# Tuning a minibinder against a DUF4279 domain-containing protein

The target was a bacterial DUF4279 domain-containing protein.

Target sequence: MLNNSIEVTFYMESNDYINMREIDKILNIKNAEFYSKGDLFTSPNKKVQFIIEHSYYSFGIDKEENLNEKINKIMQKIEDIKKNLNYIFKKYKLNKELIIYSWANDEATREYKISLKQIQLLSELGIELKIIHYNI

Starting minibinder: QEEEREELEDRFDAIIVKALKNPKITNSLFPFILRRGRRALTSDDPDVEEVLEEMERIIEEASQ

Predicted starting complex, target first:
Amino acid sequence: MLNNSIEVTFYMESNDYINMREIDKILNIKNAEFYSKGDLFTSPNKKVQFIIEHSYYSFGIDKEENLNEKINKIMQKIEDIKKNLNYIFKKYKLNKELIIYSWANDEATREYKISLKQIQLLSELGIELKIIHYNI
Amino acid sequence: QEEEREELEDRFDAIIVKALKNPKITNSLFPFILRRGRRALTSDDPDVEEVLEEMERIIEEASQ
Repeated sequence: MLNNSIEVTFYMESNDYINMREIDKILNIKNAEFYSKGDLFTSPNKKVQFIIEHSYYSFGIDKEENLNEKINKIMQKIEDIKKNLNYIFKKYKLNKELIIYSWANDEATREYKISLKQIQLLSELGIELKIIHYNI
Repeated sequence: QEEEREELEDRFDAIIVKALKNPKITNSLFPFILRRGRRALTSDDPDVEEVLEEMERIIEEASQ
């Protein structure tokens, strides 16, 4: 039986080569997921390999918490690294998104609360908000 | 059980292939799939099959 689930992720990408290992050295985020364009991705069982076609860097909140706690936690993380993000955004041309994923096969009401200060931070950094729901 | 783990990893690989090859699926879905699947498989989560089933359904919905 499918459970109602929510994930909040910061995601940035480029169609160009960017050395995302250098970005990770600057951000030093535990469990970030990143690849540079041209990297060889090898699947978990090592049977499948792909050449990554976009440079990207992504991180999210690892522990299960309610939606507002996930939003507040990732926004606090973004604020904590704001200076490093500003440096990176000046140096690299990146598309930047805060993404709220939800998936459920029910009709429950879902509320997304983003405070005025959080909106201001996203705007200041040029981060777009994306909300995606999968009806599964 | 080693054979059961391999089957789960093969199922995860199939999900990854679908996510990478489908032009209707946004680029940002790939790292989401990677994070959830790796977390479930690495932690020996008893719900790993449910997590994989959820990801398969998400991929199907995203493909429409």

All structures and binding effects described here were computed, and it would take experiments to confirm them.

## The start of helix 2 and its neighbors

Round 1 made N27H and S28I. Binder Asn27 had hydrogen-bonded to target Glu13 and His54, while Ser28 lay against target Tyr11 and hydrogen-bonded to Tyr101. The calculation disfavored the pair. His27 found no lasting partner, and Ile28 reached target Ile132 but held Tyr101 only through the backbone. Losing the side-chain hydrogen bonds probably outweighed the added hydrophobic contact.

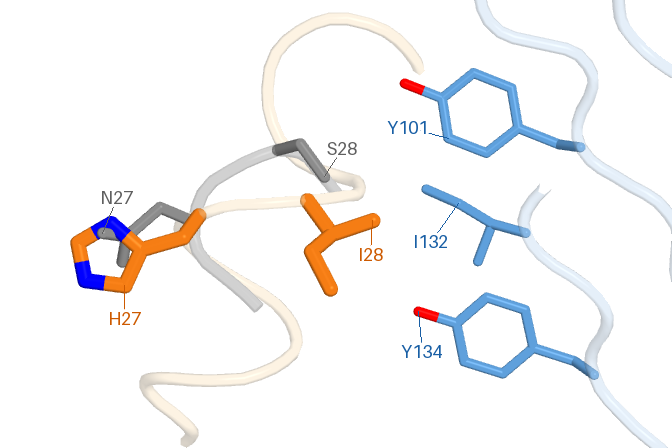
S28I and N27H near target Tyr101, Ile132 and Tyr134, with the old binder laid onto the new pose, old side chains gray, new ones orange and target residues blue. The close-ups each come from a single predicted structure, whose polar contacts are dashed; the text counts only contacts that most of the models share.

Round 2 tried D10E and S28N. Binder Asp10 had a hydrogen bond to target Asn45 and a salt bridge to Lys47, and Ser28 touched target Tyr11 and Tyr101. These changes were expected to reduce affinity. The longer Glu10 kept only the salt bridge, while Asn28 traded serine's side-chain contacts for a hydrogen bond to target Lys130. Either change may have upset short-range polar geometry.

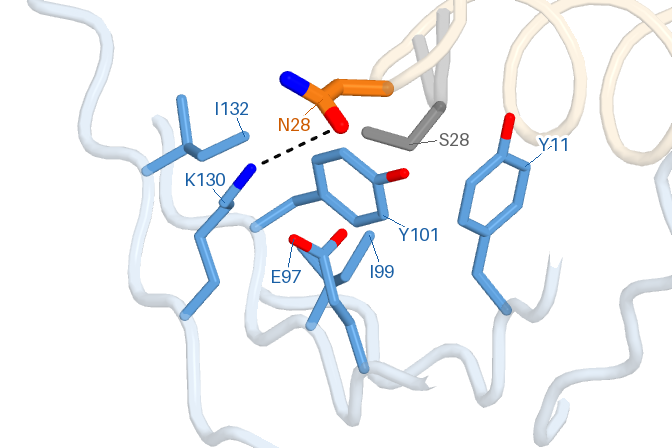
S28N among target Tyr11, Tyr101 and Lys130.

In round 3, L29V and R57W replaced binder residues resting on target Tyr134 and Ile136, respectively. Predicted affinity hardly moved, and the parent stayed. Trp57 spread over target Leu2, Asn135 and Ile136, whereas the shorter Val29 only grazed Ile132 and Tyr134. A gain may have canceled a loss, or neither mattered much.

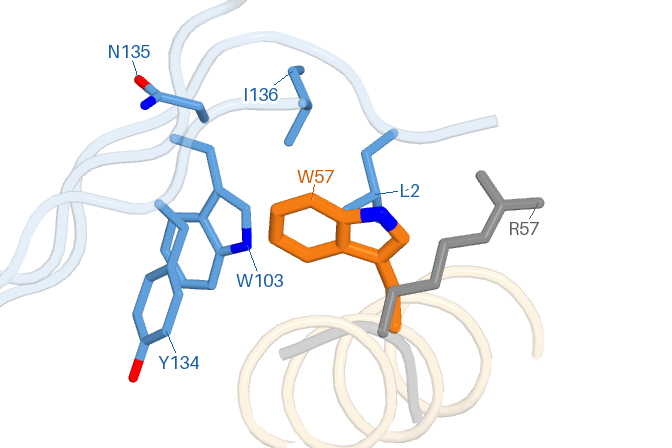
R57W beside target Leu2, Asn135 and Ile136.

Round 4 combined F12I and L34F. Binder Phe12 had leaned on target Pro44, and Leu34 on target Phe41. The variant was disfavored by the calculation. Ile12 still met Pro44 and Phe34 added target Glu33 and Tyr35, but binder Asn27 lost its bond to target Glu13. The bulkier ring may have nudged helix 2 out of position.

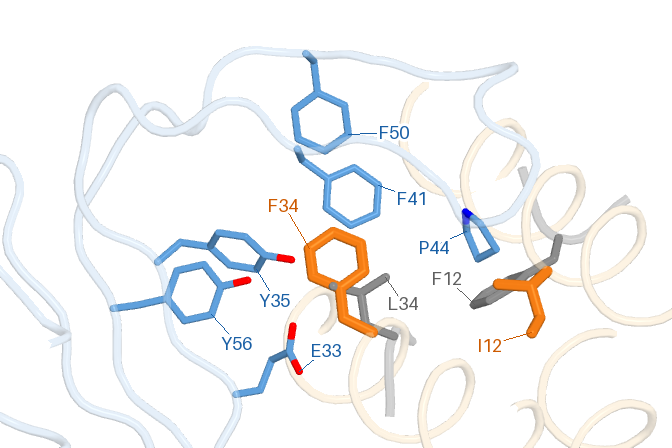
L34F and F12I with target Glu33, Tyr35, Phe41 and Pro44.

## Helices 2 and 3 against the target's strands

Round 5 brought N27A and I58V. Binder Asn27 had bonded to target Glu13 and His54, and Ile58 covered target Trp103, Tyr134 and Ile136. Lower affinity was expected. Ala27 had no side-chain group for hydrogen bonding, and Val58 no longer reached Ile136, so both truncations plausibly removed something useful.

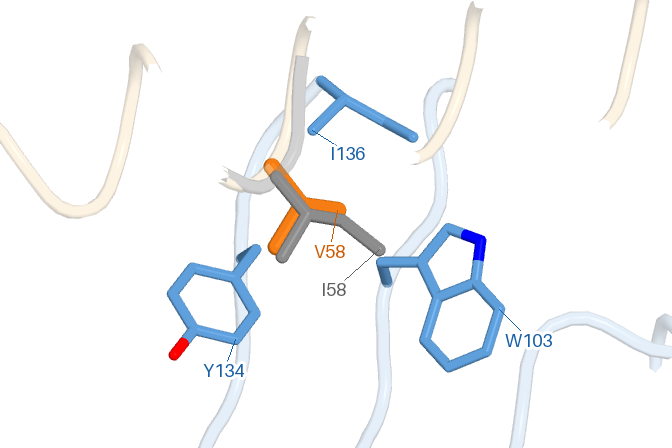
I58V facing target Trp103, Tyr134 and Ile136.

Round 6 changed the same isoleucine with I58Y and added E61R, where the binder's glutamate had rested against target Tyr134. The calculation disfavored this combination. Tyr58 touched only target Trp103, and Arg61 lay against target Ile136. Neither covered Tyr134 any longer, and distant binder Asn27 lost its hydrogen bonds, suggesting a wider disturbance of the fit.

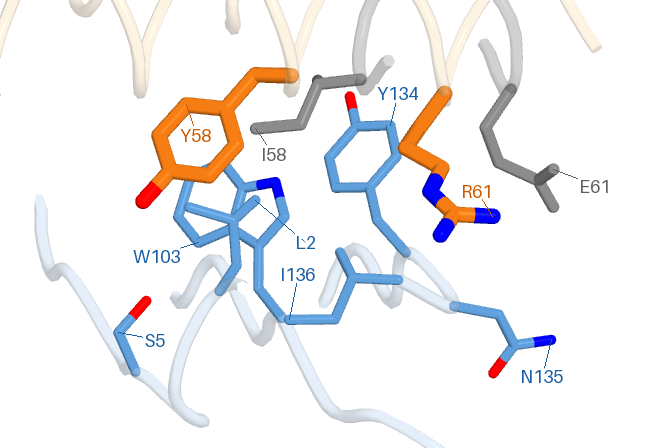
I58Y and E61R near target Trp103, Tyr134 and Ile136.

Round 7 made P31Y and E50R. Binder Pro31 had sat on target Tyr11, Tyr56 and Ser58, while Glu50 only brushed target Met1. The pair was favored by the calculation and became the parent. Tyr31 lay against both target tyrosines, whereas Arg50 came near the similarly charged target Lys63. Aromatic packing therefore seemed the likelier benefit, perhaps helped by removing a helical proline, though neither change was tested alone.

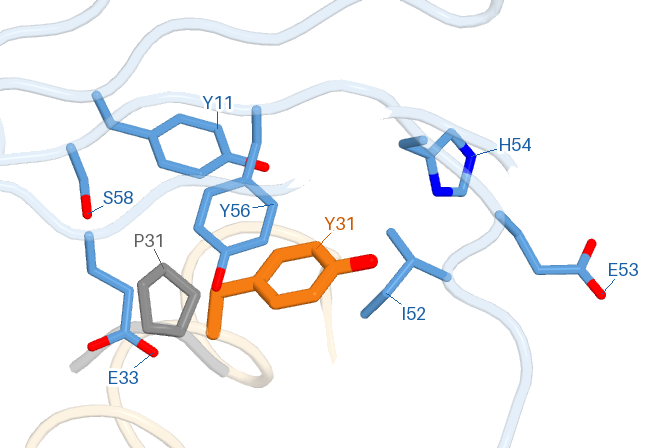
P31Y among target Tyr11, Ile52, His54 and Tyr56.

Round 8 introduced R38T and E54Q. Binder Arg38 had formed a salt bridge with target Glu33 and a hydrogen bond with Tyr35. Binder Glu54 had hydrogen-bonded to target Trp103 and touched Ile136. The changes were expected to enhance affinity, and both were carried forward. Gln54 stayed against Trp103 and bonded to target Ser5, Thr38 made only glancing contact, and binder Tyr31 gained target Ile52. A neutral amide may have suited the Trp103 surface, or removing the long arginine may have let helix 2 settle despite the lost salt bridge.

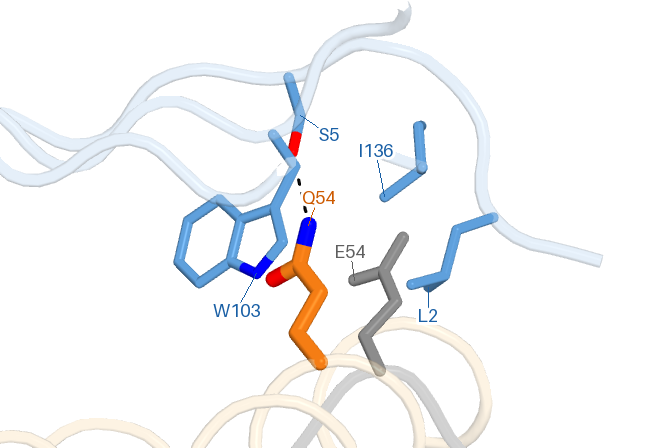
E54Q with target Leu2, Ser5, Trp103 and Ile136.

## Helices 1 and 2 around target Phe41, Phe50 and His54

Round 9 paired I16L with L34F. Both original binder residues had nestled against target Phe41 and Phe50. The calculation strongly disfavored the result. Leu16 and Phe34 each kept Phe41 but lost Phe50, and binder Tyr31 lost hydrogen bonds it had made to target His54. Since both replacements were hydrophobic, shape was the probable problem.

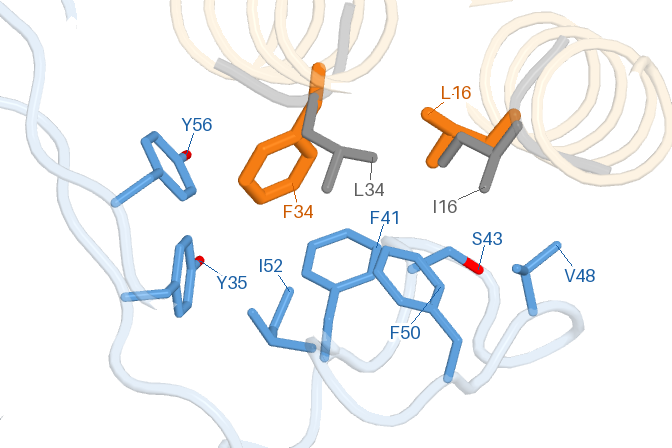
L34F and I16L around target Tyr35, Phe41 and Phe50.

In round 10, D10Y replaced the binder's link to target Asn45 and Lys47, and I16W replaced the isoleucine on target Phe41 and Phe50. A large reduction in affinity was expected. Tyr10 lost the salt bridge and scarcely reached Asn45. Trp16 kept both phenylalanines and added target Ser43 and Val48. That broader contact apparently could not repay the polar losses, or the indole's bulk was itself a burden.

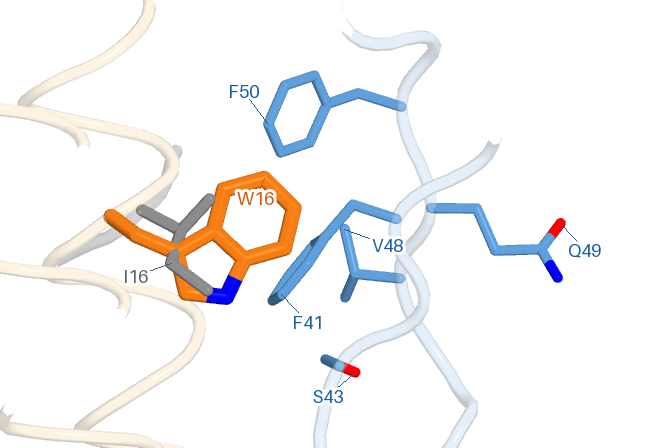
I16W against target Phe41, Ser43, Val48 and Phe50.

Round 11 tested I25V and N27R. Binder Ile25 sat in a loop without a stable target contact, and Asn27 bonded to target Glu13 and His54. This pair was disfavored by the calculation. Val25 remained unengaged, while Arg27 formed a salt bridge with Glu13 and hydrogen bonds with target Asn15 and His54. Those contacts did not explain the outcome, although hydrogen bonds lost at binder Tyr31 and Gln54 may have contributed.

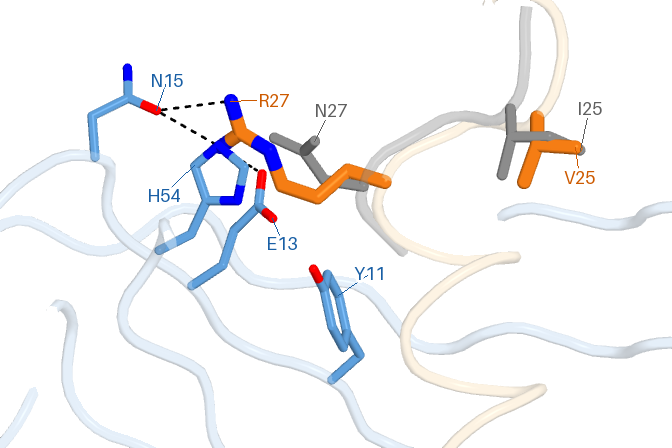
N27R and I25V with target Glu13, Asn15 and His54.

Round 12 made F32H and L34K. Binder Phe32 had contacted target Glu7, Tyr101 and Trp103, and Leu34 target Phe41 and Phe50. The changes were expected to reduce affinity sharply. His32 kept its neighbors and added a hydrogen bond to Glu7. Lys34 paired with target Glu33 and bonded to Tyr56, but left Phe50. Placing a charge in an aromatic patch probably cost more in desolvation than these bonds returned, though His32 could have shared the blame.

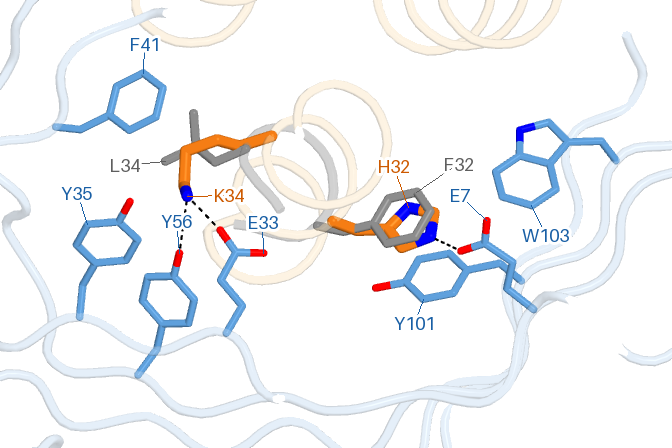
F32H and L34K near target Glu7, Glu33, Phe41, Tyr56 and Trp103.

## The target's Trp103 surface and the interface edges

Round 13 combined F30Y and Q54Y. Binder Phe30 had touched target Phe50, and Gln54 had bonded to target Ser5 beside Trp103. The calculation favored the parent over this variant. Tyr30 retained Phe50, and Tyr54 spread across target Leu2, Ser5, Trp103 and Ile136 without the hydrogen bond. Binder Arg57 also lost its bond to the backbone of target Asn135, so the ring may have displaced useful polar contacts.

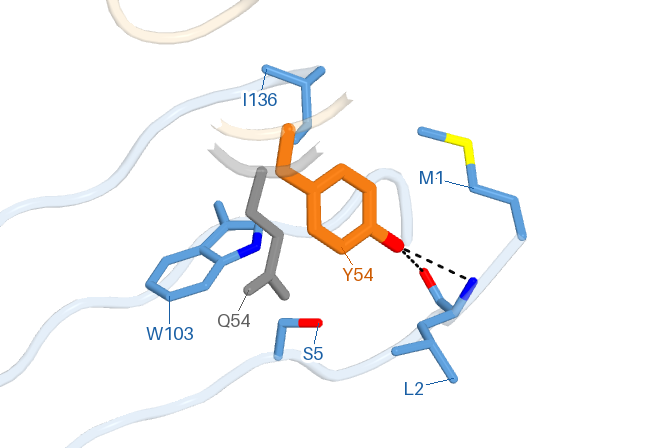
Q54Y beside target Leu2, Ser5, Trp103 and Ile136.

Round 14 tried S28D and F32L. Binder Ser28 had rested on target Tyr11, and Phe32 on target Glu7, Tyr101 and Trp103. The calculation had no clear preference, so the parent was kept. Asp28 gained a salt bridge to target Lys130 but approached the negative Glu97, and Leu32 held only Tyr101. The new charge pair may have offset the repulsion and reduced packing.

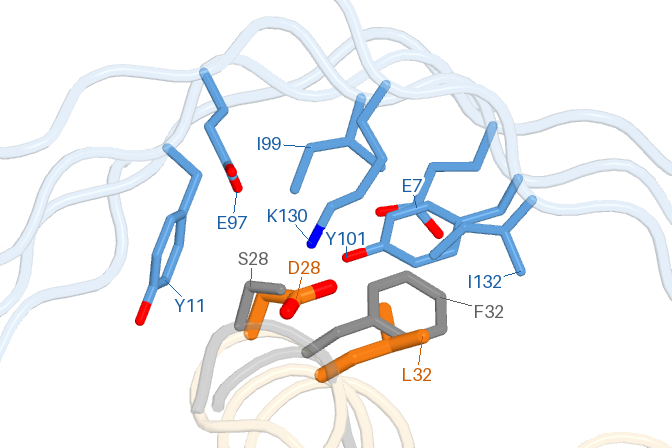
S28D and F32L with target Tyr11, Glu97, Tyr101 and Lys130.

Round 15 made E53F and R57S. Binder Glu53 had touched target Leu2, and Arg57 had bonded to the backbone of target Asn135. Expected affinity was essentially unchanged, and neither change was retained. Phe53 merely skimmed target Ile136, as Ser57 did Trp103, suggesting that the original edge contacts contributed little.

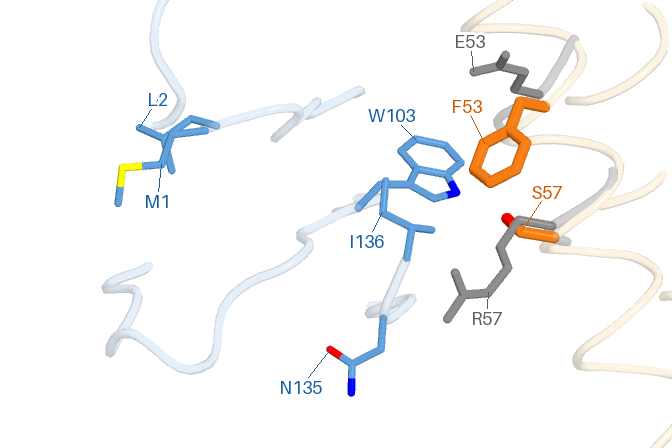
R57S and E53F near target Leu2, Trp103, Asn135 and Ile136.

In round 16, L41F replaced a binder leucine on target Pro44, and Q54F replaced the glutamine contacting target Ser5 and Trp103. The pair was expected to reduce affinity. The binder's new Phe41 kept Pro44, while Phe54 met target Leu2, Trp103 and Ile136 but could not bond to Ser5. The resemblance to round 13 pointed toward a preference for the amide at position 54.

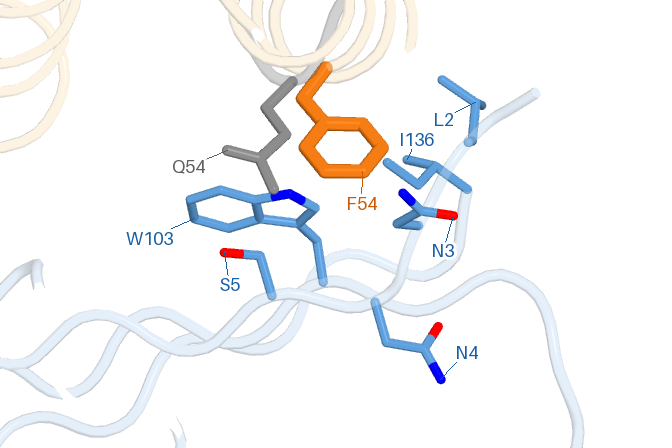
Q54F among target Leu2, Ser5, Trp103 and Ile136.

Round 17 introduced L20W and R57I, at binder residues that had contacted target Phe50 and the Asn135 backbone, respectively. The calculation rated the variant about level with the parent, which stayed. Trp20 kept Phe50 and reached target Glu53, and Ile57 lay against target Trp103 and Tyr134. Position 57 again seemed tolerant of very different chemistry.

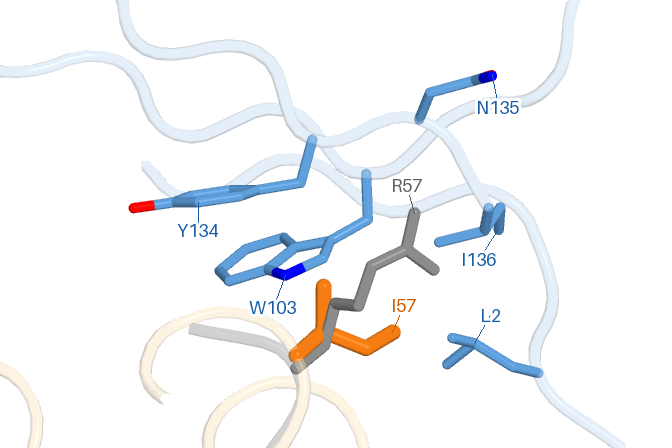
R57I with target Trp103, Tyr134 and Asn135.

## The phenylalanine patch and helix 2's polar contacts

Round 18 paired I16V with R39Q. Binder Ile16 had spanned target Phe41 and Phe50, while Arg39 touched target Asn31 and formed a salt bridge with Asp62. The calculation disfavored the changes. Val16 reached only Phe50, and Gln39 lost the bridge and barely met Asn31. Thinner packing, the missing charge or both could have been responsible.

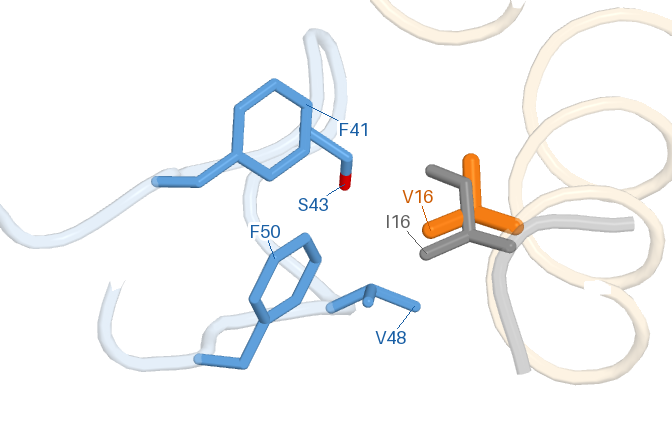
I16V facing target Phe41, Val48 and Phe50.

Round 19 tested N27Q and E61Y. Binder Asn27 had bonded to target Glu13 and His54, and Glu61 had lain on target Tyr134. Affinity was expected to fall. Gln27 preserved the hydrogen bonds and Tyr61 added target Ile136, so the local contacts offered little explanation. Binder Gln54 and Arg57 lost their hydrogen bonds, possibly reflecting a shift of helix 3.

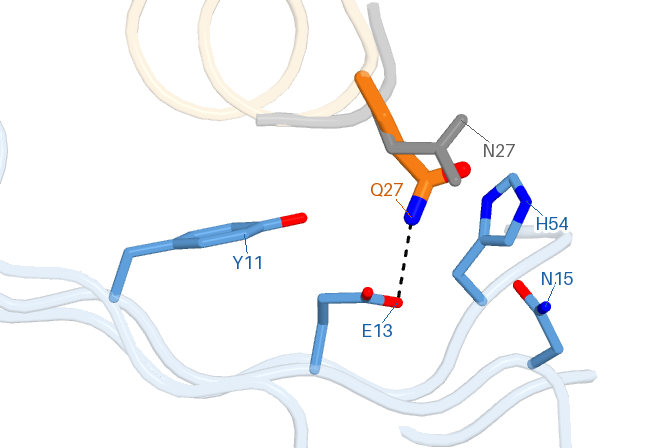
N27Q beside target Tyr11, Glu13, Asn15 and His54.

## The interface as a whole

The best design came from round 8 and carried P31Y, R38T, E50R and E54Q. The calculation strongly favored it over the start, and its interface was predicted with confidence.

Final minibinder: QEEEREELEDRFDAIIVKALKNPKITNSLFYFILRRGTRALTSDDPDVERVLEQMERIIEEASQ

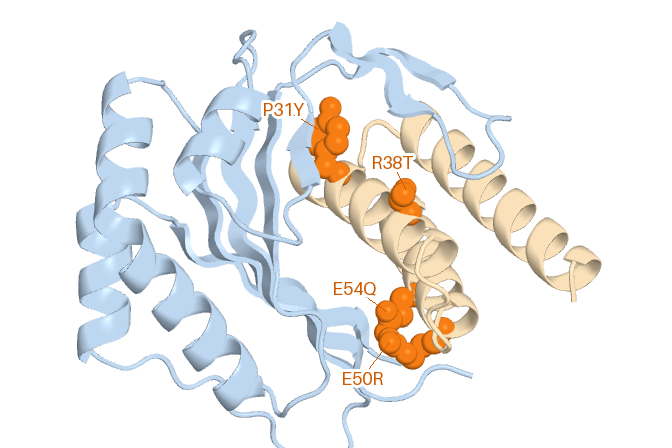
The whole final complex, with the target pale blue, the binder pale orange and side chains that differ from the start shown as orange spheres.

The predictions favored closely fitting aliphatic side chains on the target's aromatic patches: binder Ile16 and Leu34 on target Phe41 and Phe50, and binder Ile58 on target Trp103 and Tyr134. Between those patches, they favored a design with Tyr31, whose ring met target Tyr11, Ile52 and Tyr56 and which also hydrogen-bonded to His54. The preferred polar residues were binder Asp10 for target Asn45 and Lys47, Asn27 for target Glu13 and His54, and Gln54 for target Ser5. Binder position 57 appeared permissive.

Because every change came paired with another, these preferences remained inferences. On that evidence, the predictions favored avoiding reshaped side chains at binder positions 16 and 58, a ring or positive charge at 34, aromatics at 54, and replacements for Asp10 or Asn27, even when the substitute reached more of the target.